# Designing a minibinder for a bacterial cupin

An aspartate sat in a loop just ahead of a helix, offering its negative charge to an approaching binder. It belonged to the target, a bacterial quercetin dioxygenase-like cupin family protein, whose site also included a nonpolar patch of strands.

Target sequence: MARFLIRVPAKETNGAYSVTEFLLNPGDSTFVHQQEKEDEYLLVLDGTAKILCGDKTFEAKAGTTVSLPRDVPHAWGNPTDAPLRVIITAVPGGCEEALQMIATNGDRVDLQEIGKKYAVKLVGPPMLGGR

Starting binder sequence: NLAVYREAWSGVTDRASDALKAAGVSVSERNRILADVLDFLGRARERAQNDGDAGDDSWDATVDVDADDKTVTVTIDLTLNGVKSTFTATFPR

Predicted structure:
Amino acid sequence: MARFLIRVPAKETNGAYSVTEFLLNPGDSTFVHQQEKEDEYLLVLDGTAKILCGDKTFEAKAGTTVSLPRDVPHAWGNPTDAPLRVIITAVPGGCEEALQMIATNGDRVDLQEIGKKYAVKLVGPPMLGGR
Amino acid sequence: NLAVYREAWSGVTDRASDALKAAGVSVSERNRILADVLDFLGRARERAQNDGDAGDDSWDATVDVDADDKTVTVTIDLTLNGVKSTFTATFPR
């Protein structure tokens, strides 16, 4: 399971944005999803990410910033044998609260219900398979 | 055309989730089944794009969950732009 650290919660920016760091093990990925409320900007800090955005699939290496616009299906993950570190900036902020609920409640988190609460639609399975 | 697929995805996944909850299926298992349902919906979209009528922007679905003390069976019958697809899965409880 990926680990995360909320570096700048939306509360600290009056809701304008949030900044969250993720550490992904080899093979970790998001579901394919789309967000109704937020644009996201992914910066690769270390390692290489595989990105699906709309109809495009590509890899992004350290130093690359990727735009993940709202209402566009996207996913990201670690296709490599090494750790992946990324920063997600969400504009506006608020969706990072879902991560806290997942961390607090573990395997008791109903993914469909949390998606509805934060206006995130799951539109495909985990990008790198059902690990 | 994206709107009809988005509506079908939301409707099918919501109905499956609600039926699995009502049947007492654990959150962990519901999340696993959701991934399989999303994969099925992706394949159903491909079939509809290949075989469907270009002017038929419609969907209809039935979702049935049958559970006993040993197993859960989920059946989804989806018609998407006139093209029929069926998902069936049986899981231990």
């Amino acid at each position: 399971m990926a680990r995360f650290l909320i570096r700048v919660p939306a509360k600290e920016t009056n809701g304008a944005y949030s900044v969250t760091e993720f550490l992904l093990n080899p093979g970790d990925s998001t579901f394919v999803h789309q967000q109704e409320k937020e644009d996201e900007y992914l910066l690769v800090l270390d390692g290489t990410a595989k990105i699906l955005c709309g109809d495009k699939t590509f890899e992004a290496k350290a130093g690359t910033t990727v735009s993940l616009p709202r209402d566009v299906p996207h996913a990201w993950g670690n296709p490599t044998d090494a750790p992946l570190r990324v920063i997600i900036t969400a504009v506006p902020g608020g969706c990072e609260e879902a991560l806290q609920m997942i961390a607090t409640n573990g395997d008791r988190v109903d993914l469909q219900e949390i998606g509805k609460k934060y206006a995130v639609k799951l539109v495909g399975p985990p990008m790198l398979g059902g690990r | 055309n994206l709107a009809v697929y988005r509506e079908a995805w939301s409707g099918v996944t919501d109905r499956a989730s609600d039926a699995l909850k009502a049947a007492g299926v654990s959150v962990s298992e519901r999340n696993r089944i959701l991934a399989d349902v999303l994969d099925f919906l992706g394949r159903a979209r491909e079939r509809a794009q290949n075989d469907g009528d270009a002017g038929d922007d419609s969907w209809d679905a039935t979702v049935d969950v049958d559970a006993d003390d040993k197993t859960v069976t989920v059946t989804i019958d989806l018609t998407l732009n006139g093209v029929k697809s069926t998902f069936t899965a049986t899981f231990p409880r």

Every structure and outcome here was computed, so each ranking reflects a prediction rather than a laboratory measurement.

The 93-residue binder met the target with two helices. On helix 1, Trp9 lay against target Val123, Thr13 and Asp14 hydrogen-bonded to target Gln112, and Lys21 paired with target Glu113. On helix 2, Val27, Arg30 and Asn31 engaged the target's loop around that aspartate, Asp110, while Leu38 rested on the strands. Each design was made from the best so far, the incumbent, and compared with it.

## Helix 2 and the charged contacts

The first design combined Leu34Tyr and Glu46Arg, both on helix 2, and ranked higher. Leu34 had only grazed the target, whereas tyrosine lay against target Asp110 and Gln112 and hydrogen-bonded to the aspartate, something a leucine side chain cannot do. Glu46 had lacked a steady partner, but arginine reached target Arg131. Either edit could have helped, and both were carried forward.

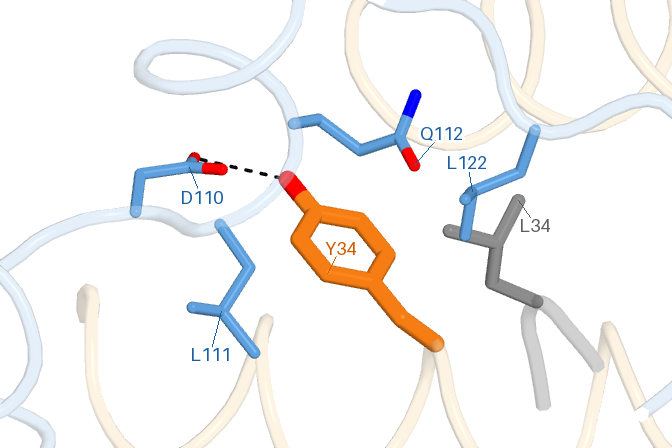
Leu34Tyr is shown with the old side chain gray, the new one orange, and target Asp110, Leu111, Gln112 and Leu122 blue. In every panel, a dashed line is a polar contact in that particular model; the text counts only contacts that most of the models share.

Lys21Tyr on helix 1 with Asp39Glu on helix 2 ranked far lower. The original residues had formed salt bridges with target Glu113 and Arg131, respectively. Tyrosine removed a charge and glutamate lengthened a side chain, possibly upsetting those pairs, but the binder could not be placed reliably enough to tell.

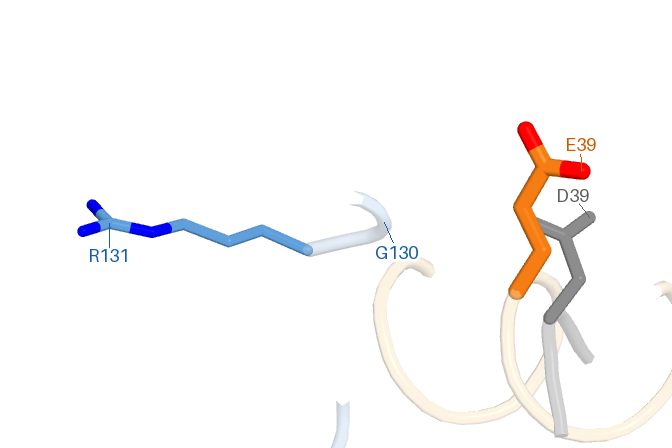
Asp39Glu is shown near target Gly130 and Arg131.

## The edges of the interface

Arg6Tyr, alone on helix 1, ranked lower. Both side chains rested on target Pro73 and Val123, so the contacts did not explain the drop. Arginine's charge or flexibility may have mattered.

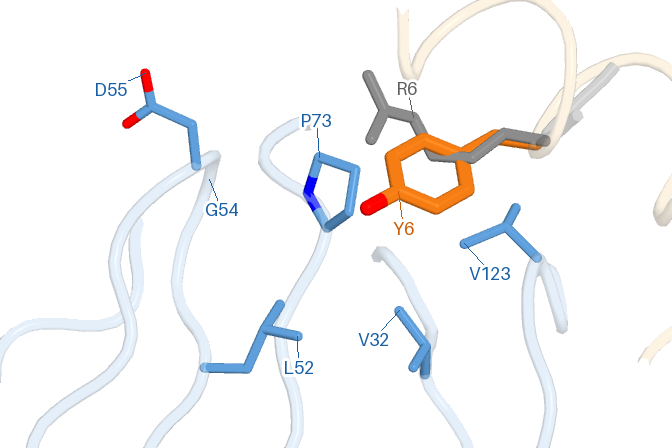
Arg6Tyr is shown among target residues including Asp55, Pro73 and Val123.

Pairing Arg6Tyr with Gly11Asp also gave a lower rank than the incumbent. Tyr6 kept the same partners, and position 11 on helix 1 made no lasting contact as either residue. Binder Trp9 gained a hydrogen bond to the backbone of target Val123 but left target Pro125.

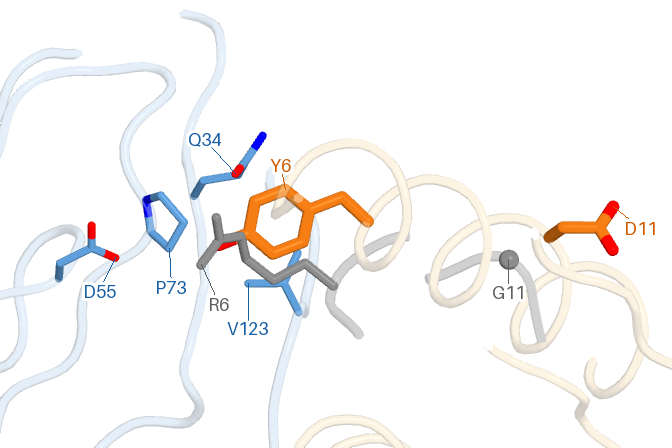
Arg6Tyr and Gly11Asp are shown with target Gln34, Asp55, Pro73 and Val123.

Arg46Asp ranked lower. The short aspartate lost arginine's contact with target Arg131, despite their opposite charges, and several helix 1 contacts rearranged. Whether reach, charge or that rearrangement mattered most was unclear.

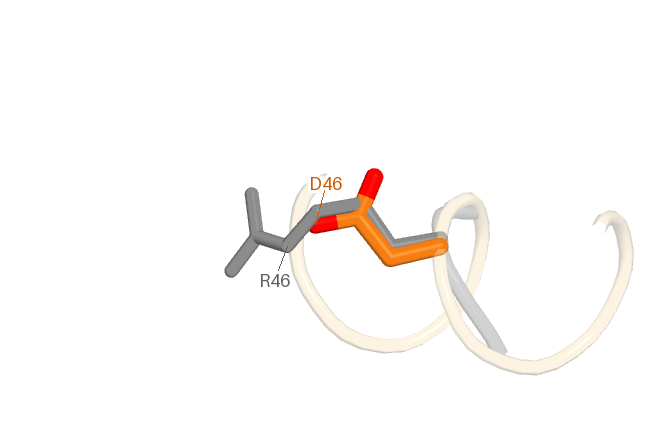
Arg46Asp is shown with the old binder laid onto the new pose and no target residue close enough to draw.

## The Asp110 loop and the strand patch

With Trp9Ser and Val27Asn, the design ranked far lower. Trp9 had covered the target strand from Leu122 to Pro125, and Val27 had lain along target Arg108, Val109 and Asp110. No dependable pose emerged. Polar replacements plausibly weakened both packing sites, though their effects could not be separated.

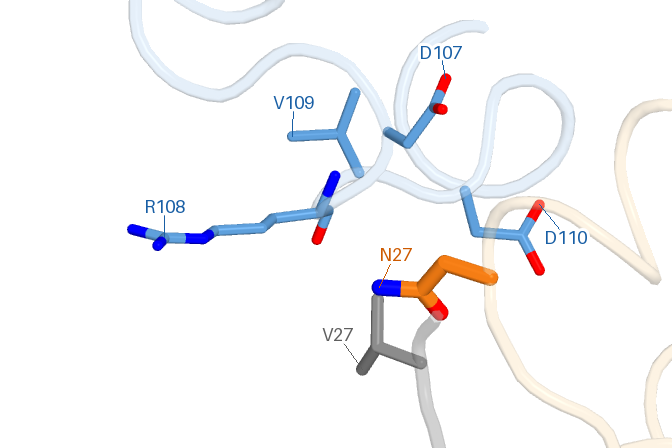
Val27Asn is shown beside the target loop from Asp107 to Asp110.

Ser28Ile and Arg46Gln, both on helix 2, left the rank about the same and were not kept. Isoleucine touched target Asp107 as serine had, and binder Asn31 gained a hydrogen bond to that residue's backbone. Glutamine lost target Arg131, suggesting that this contact was dispensable or compensated for.

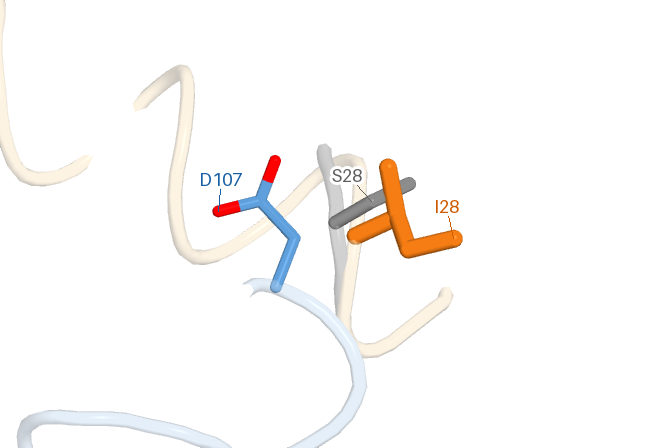
Ser28Ile is shown beside target Asp107.

Arg30Met with Asn31Asp ranked far lower. Arg30 had formed a salt bridge with target Asp110, while Asn31 had hydrogen-bonded to the backbone of target Val109 and Leu111. The new pose was too uncertain to read. Removing a positive charge and an amide donor while adding a negative charge probably suited this aspartate-bearing loop poorly.

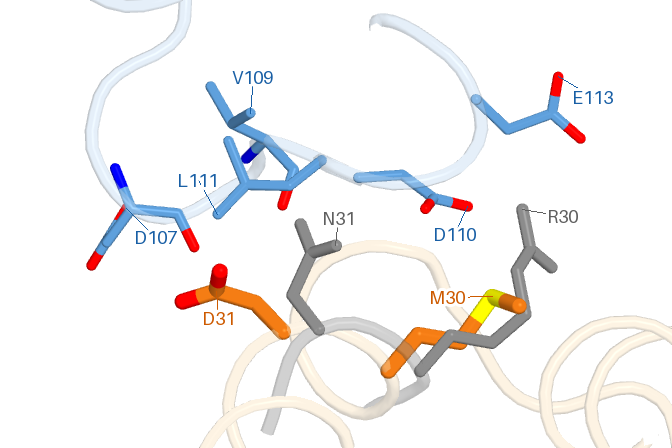
Arg30Met and Asn31Asp are shown with target residues including Val109, Asp110 and Leu111.

Gly42Trp and Arg46Thr, on helix 2, ranked about level with the incumbent, which stayed. Glycine had only skimmed target Arg131, whereas tryptophan spread over target Val32, Pro73 and Val123 through Pro125. However, the pose shifted, binder Arg6 lost target Pro73 and Val123, and Thr46 lost target Arg131. The new packing may simply have replaced the old.

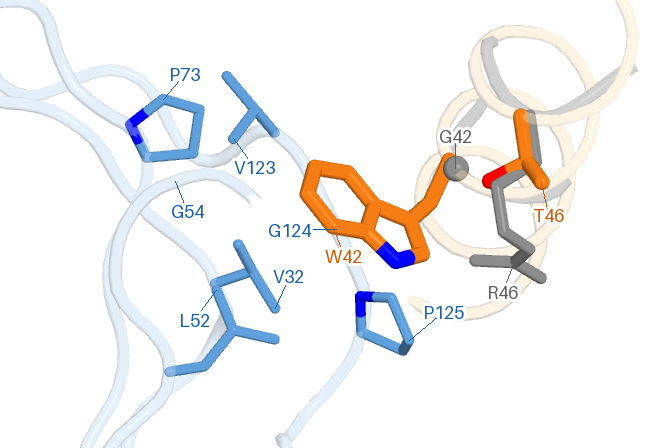
Gly42Trp and Arg46Thr are shown with target residues including Val32, Pro73 and Val123, with the old binder laid onto the new pose.

## The strand patch and the target's tail

Trp9Phe together with Asp39Pro ranked lower. Phenylalanine kept target Val123 through Pro125 but missed Leu122, and proline reduced the salt bridge with target Arg131 to a glancing touch. Proline may also have strained helix 2, since it lacks a backbone hydrogen-bond donor.

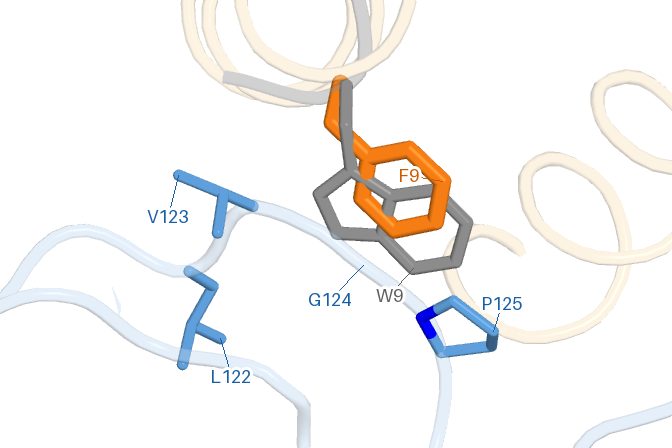
Trp9Phe is shown against target Leu122 through Pro125.

The design carrying Thr13His and Asp39Trp ranked lower too. Histidine leaned on target Gln112, which threonine had scarcely reached in the incumbent. Tryptophan exchanged the salt bridge for packing on target Pro126 and Gly129 through Arg131. Bulk against this glycine-rich, probably mobile tail may have offered little.

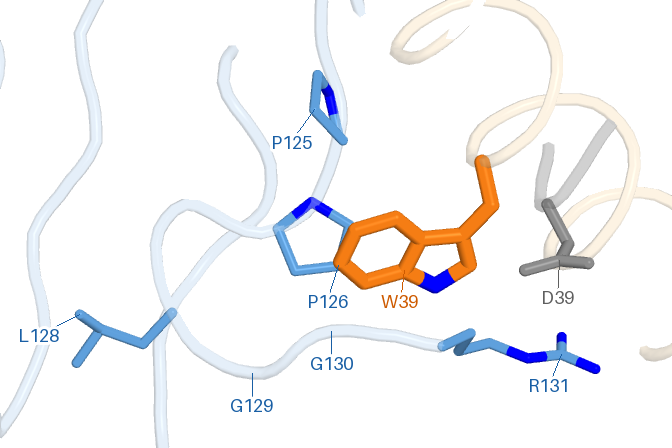
Asp39Trp is shown with target residues including Pro126, Gly129, Gly130 and Arg131.

Trp9Phe together with Asn50Arg ranked far higher, and both edits entered the incumbent. Phenylalanine covered target Leu122 through Pro125, as tryptophan had, while position 50 on helix 2 had no stable contact before or after. Binder Thr13 settled onto target Gln112, and binder Leu38 regained target Leu122. The smaller ring may have let the helices seat better, or the added charge may have acted indirectly, but neither edit was tested alone.

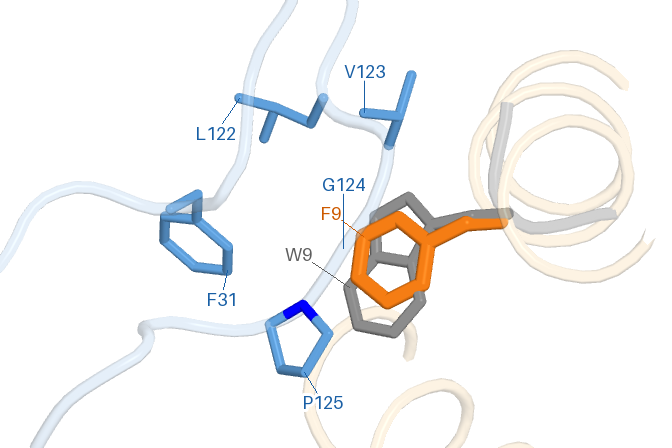
Trp9Phe is shown with target Phe31 and Leu122 through Pro125.

Against this incumbent, Tyr34Asn with Asp39Trp ranked far lower. Asparagine lost tyrosine's hydrogen bond and packing at target Asp110 and merely brushed target Gln112. Tryptophan again lay along the target's tail, replacing an aspartate that by now had no steady partner. Losing the tyrosine's reach was a plausible cause, although it was not isolated.

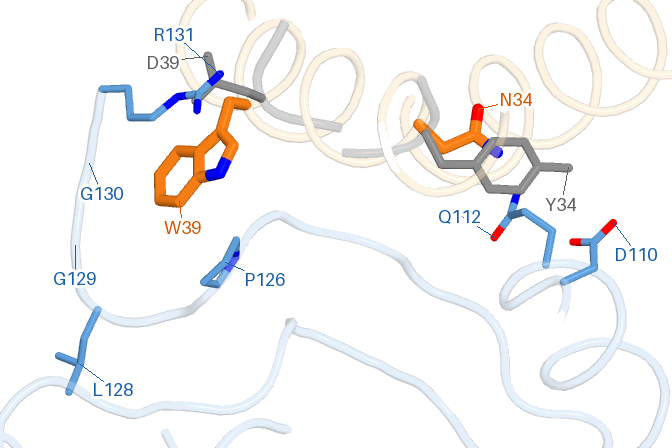
Tyr34Asn and Asp39Trp are shown with target residues including Asp110, Gln112, Pro126 and Arg131.

## Both helices along the Val123 strand

Phe9Ile and Asp18Glu, both on helix 1, sent the rank far lower. Isoleucine retained only target Val123 of the ring's partners, and glutamate lost aspartate's faint contact with target Lys116. The pose shifted, and binder Arg6 lost its contacts with target Gly54 and Val123. A branched side chain seemed a poor substitute for a flat ring over this strand.

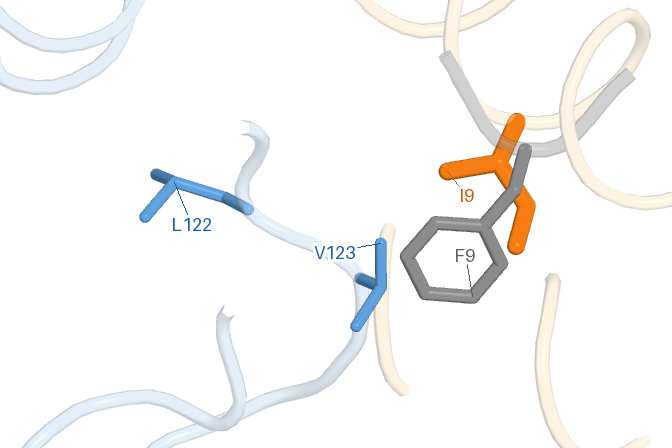
Phe9Ile is shown near target Leu122 and Val123, with the old binder laid onto the new pose.

Arg6Ser with Phe9Met ranked lower. In the incumbent, Arg6 had hydrogen-bonded to the backbone of target Gly54, paired with target Asp55, and rested on target Pro73 and Val123. Serine made only marginal contacts, methionine kept only target Val123, and the binder moved. Either loss could have contributed.

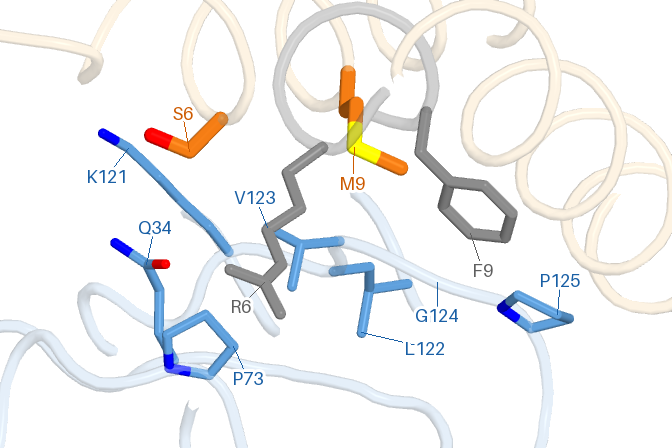
Arg6Ser and Phe9Met are shown with target residues including Pro73, Lys121 and Val123.

Arg45Gln, alone on helix 2, ranked higher and was kept. Arginine had hovered at the edge of target Val123 through Pro125, whereas glutamine settled against Pro125. A shorter, neutral side chain probably fitted this nonpolar surface better.

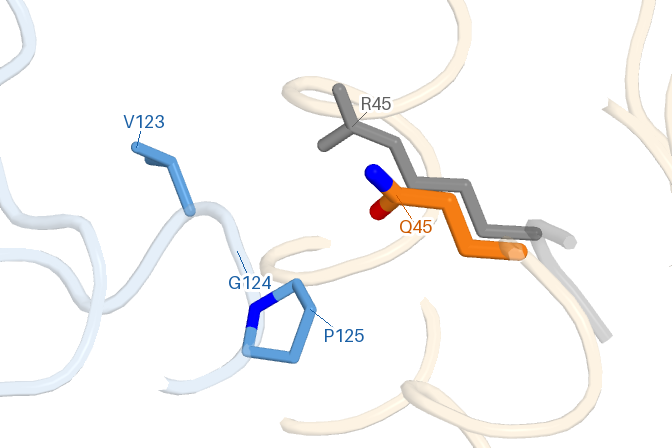
Arg45Gln is shown beside target Val123, Gly124 and Pro125.

## The whole interface

The best design carried Trp9Phe, Leu34Tyr, Arg45Gln, Glu46Arg and Asn50Arg. It ranked far higher than the start, and its interface was predicted with confidence.

Final binder sequence: NLAVYREAFSGVTDRASDALKAAGVSVSERNRIYADVLDFLGRAQRRAQRDGDAGDDSWDATVDVDADDKTVTVTIDLTLNGVKSTFTATFPR

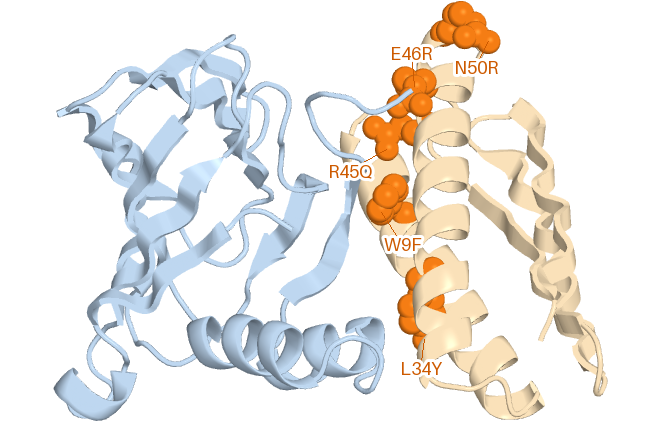
The final complex is shown with the target pale blue, the binder pale orange, and side chains that differ from the start as orange spheres.

At the target's Asp110 loop, the predictions favored a binder with nonpolar Val27, positive Arg30, the backbone-bonding amide of Asn31, and the ring and hydroxyl of Tyr34. On the target's strands, they favored an aromatic residue at binder position 9, supported by Leu38 and neutral Gln45. At the edges, the best design kept binder Arg6 on target Pro73 and Val123, binder Lys21 opposite target Glu113, and binder Arg46 at target Arg131.

Single edits argued against tyrosine at binder position 6 and aspartate at 46. Paired edits argued, less decisively, against removing the ring at 9 or 34, disturbing Lys21, Arg30 or Asn31, and placing proline or tryptophan at 39. Added bulk was no guarantee of better predicted binding.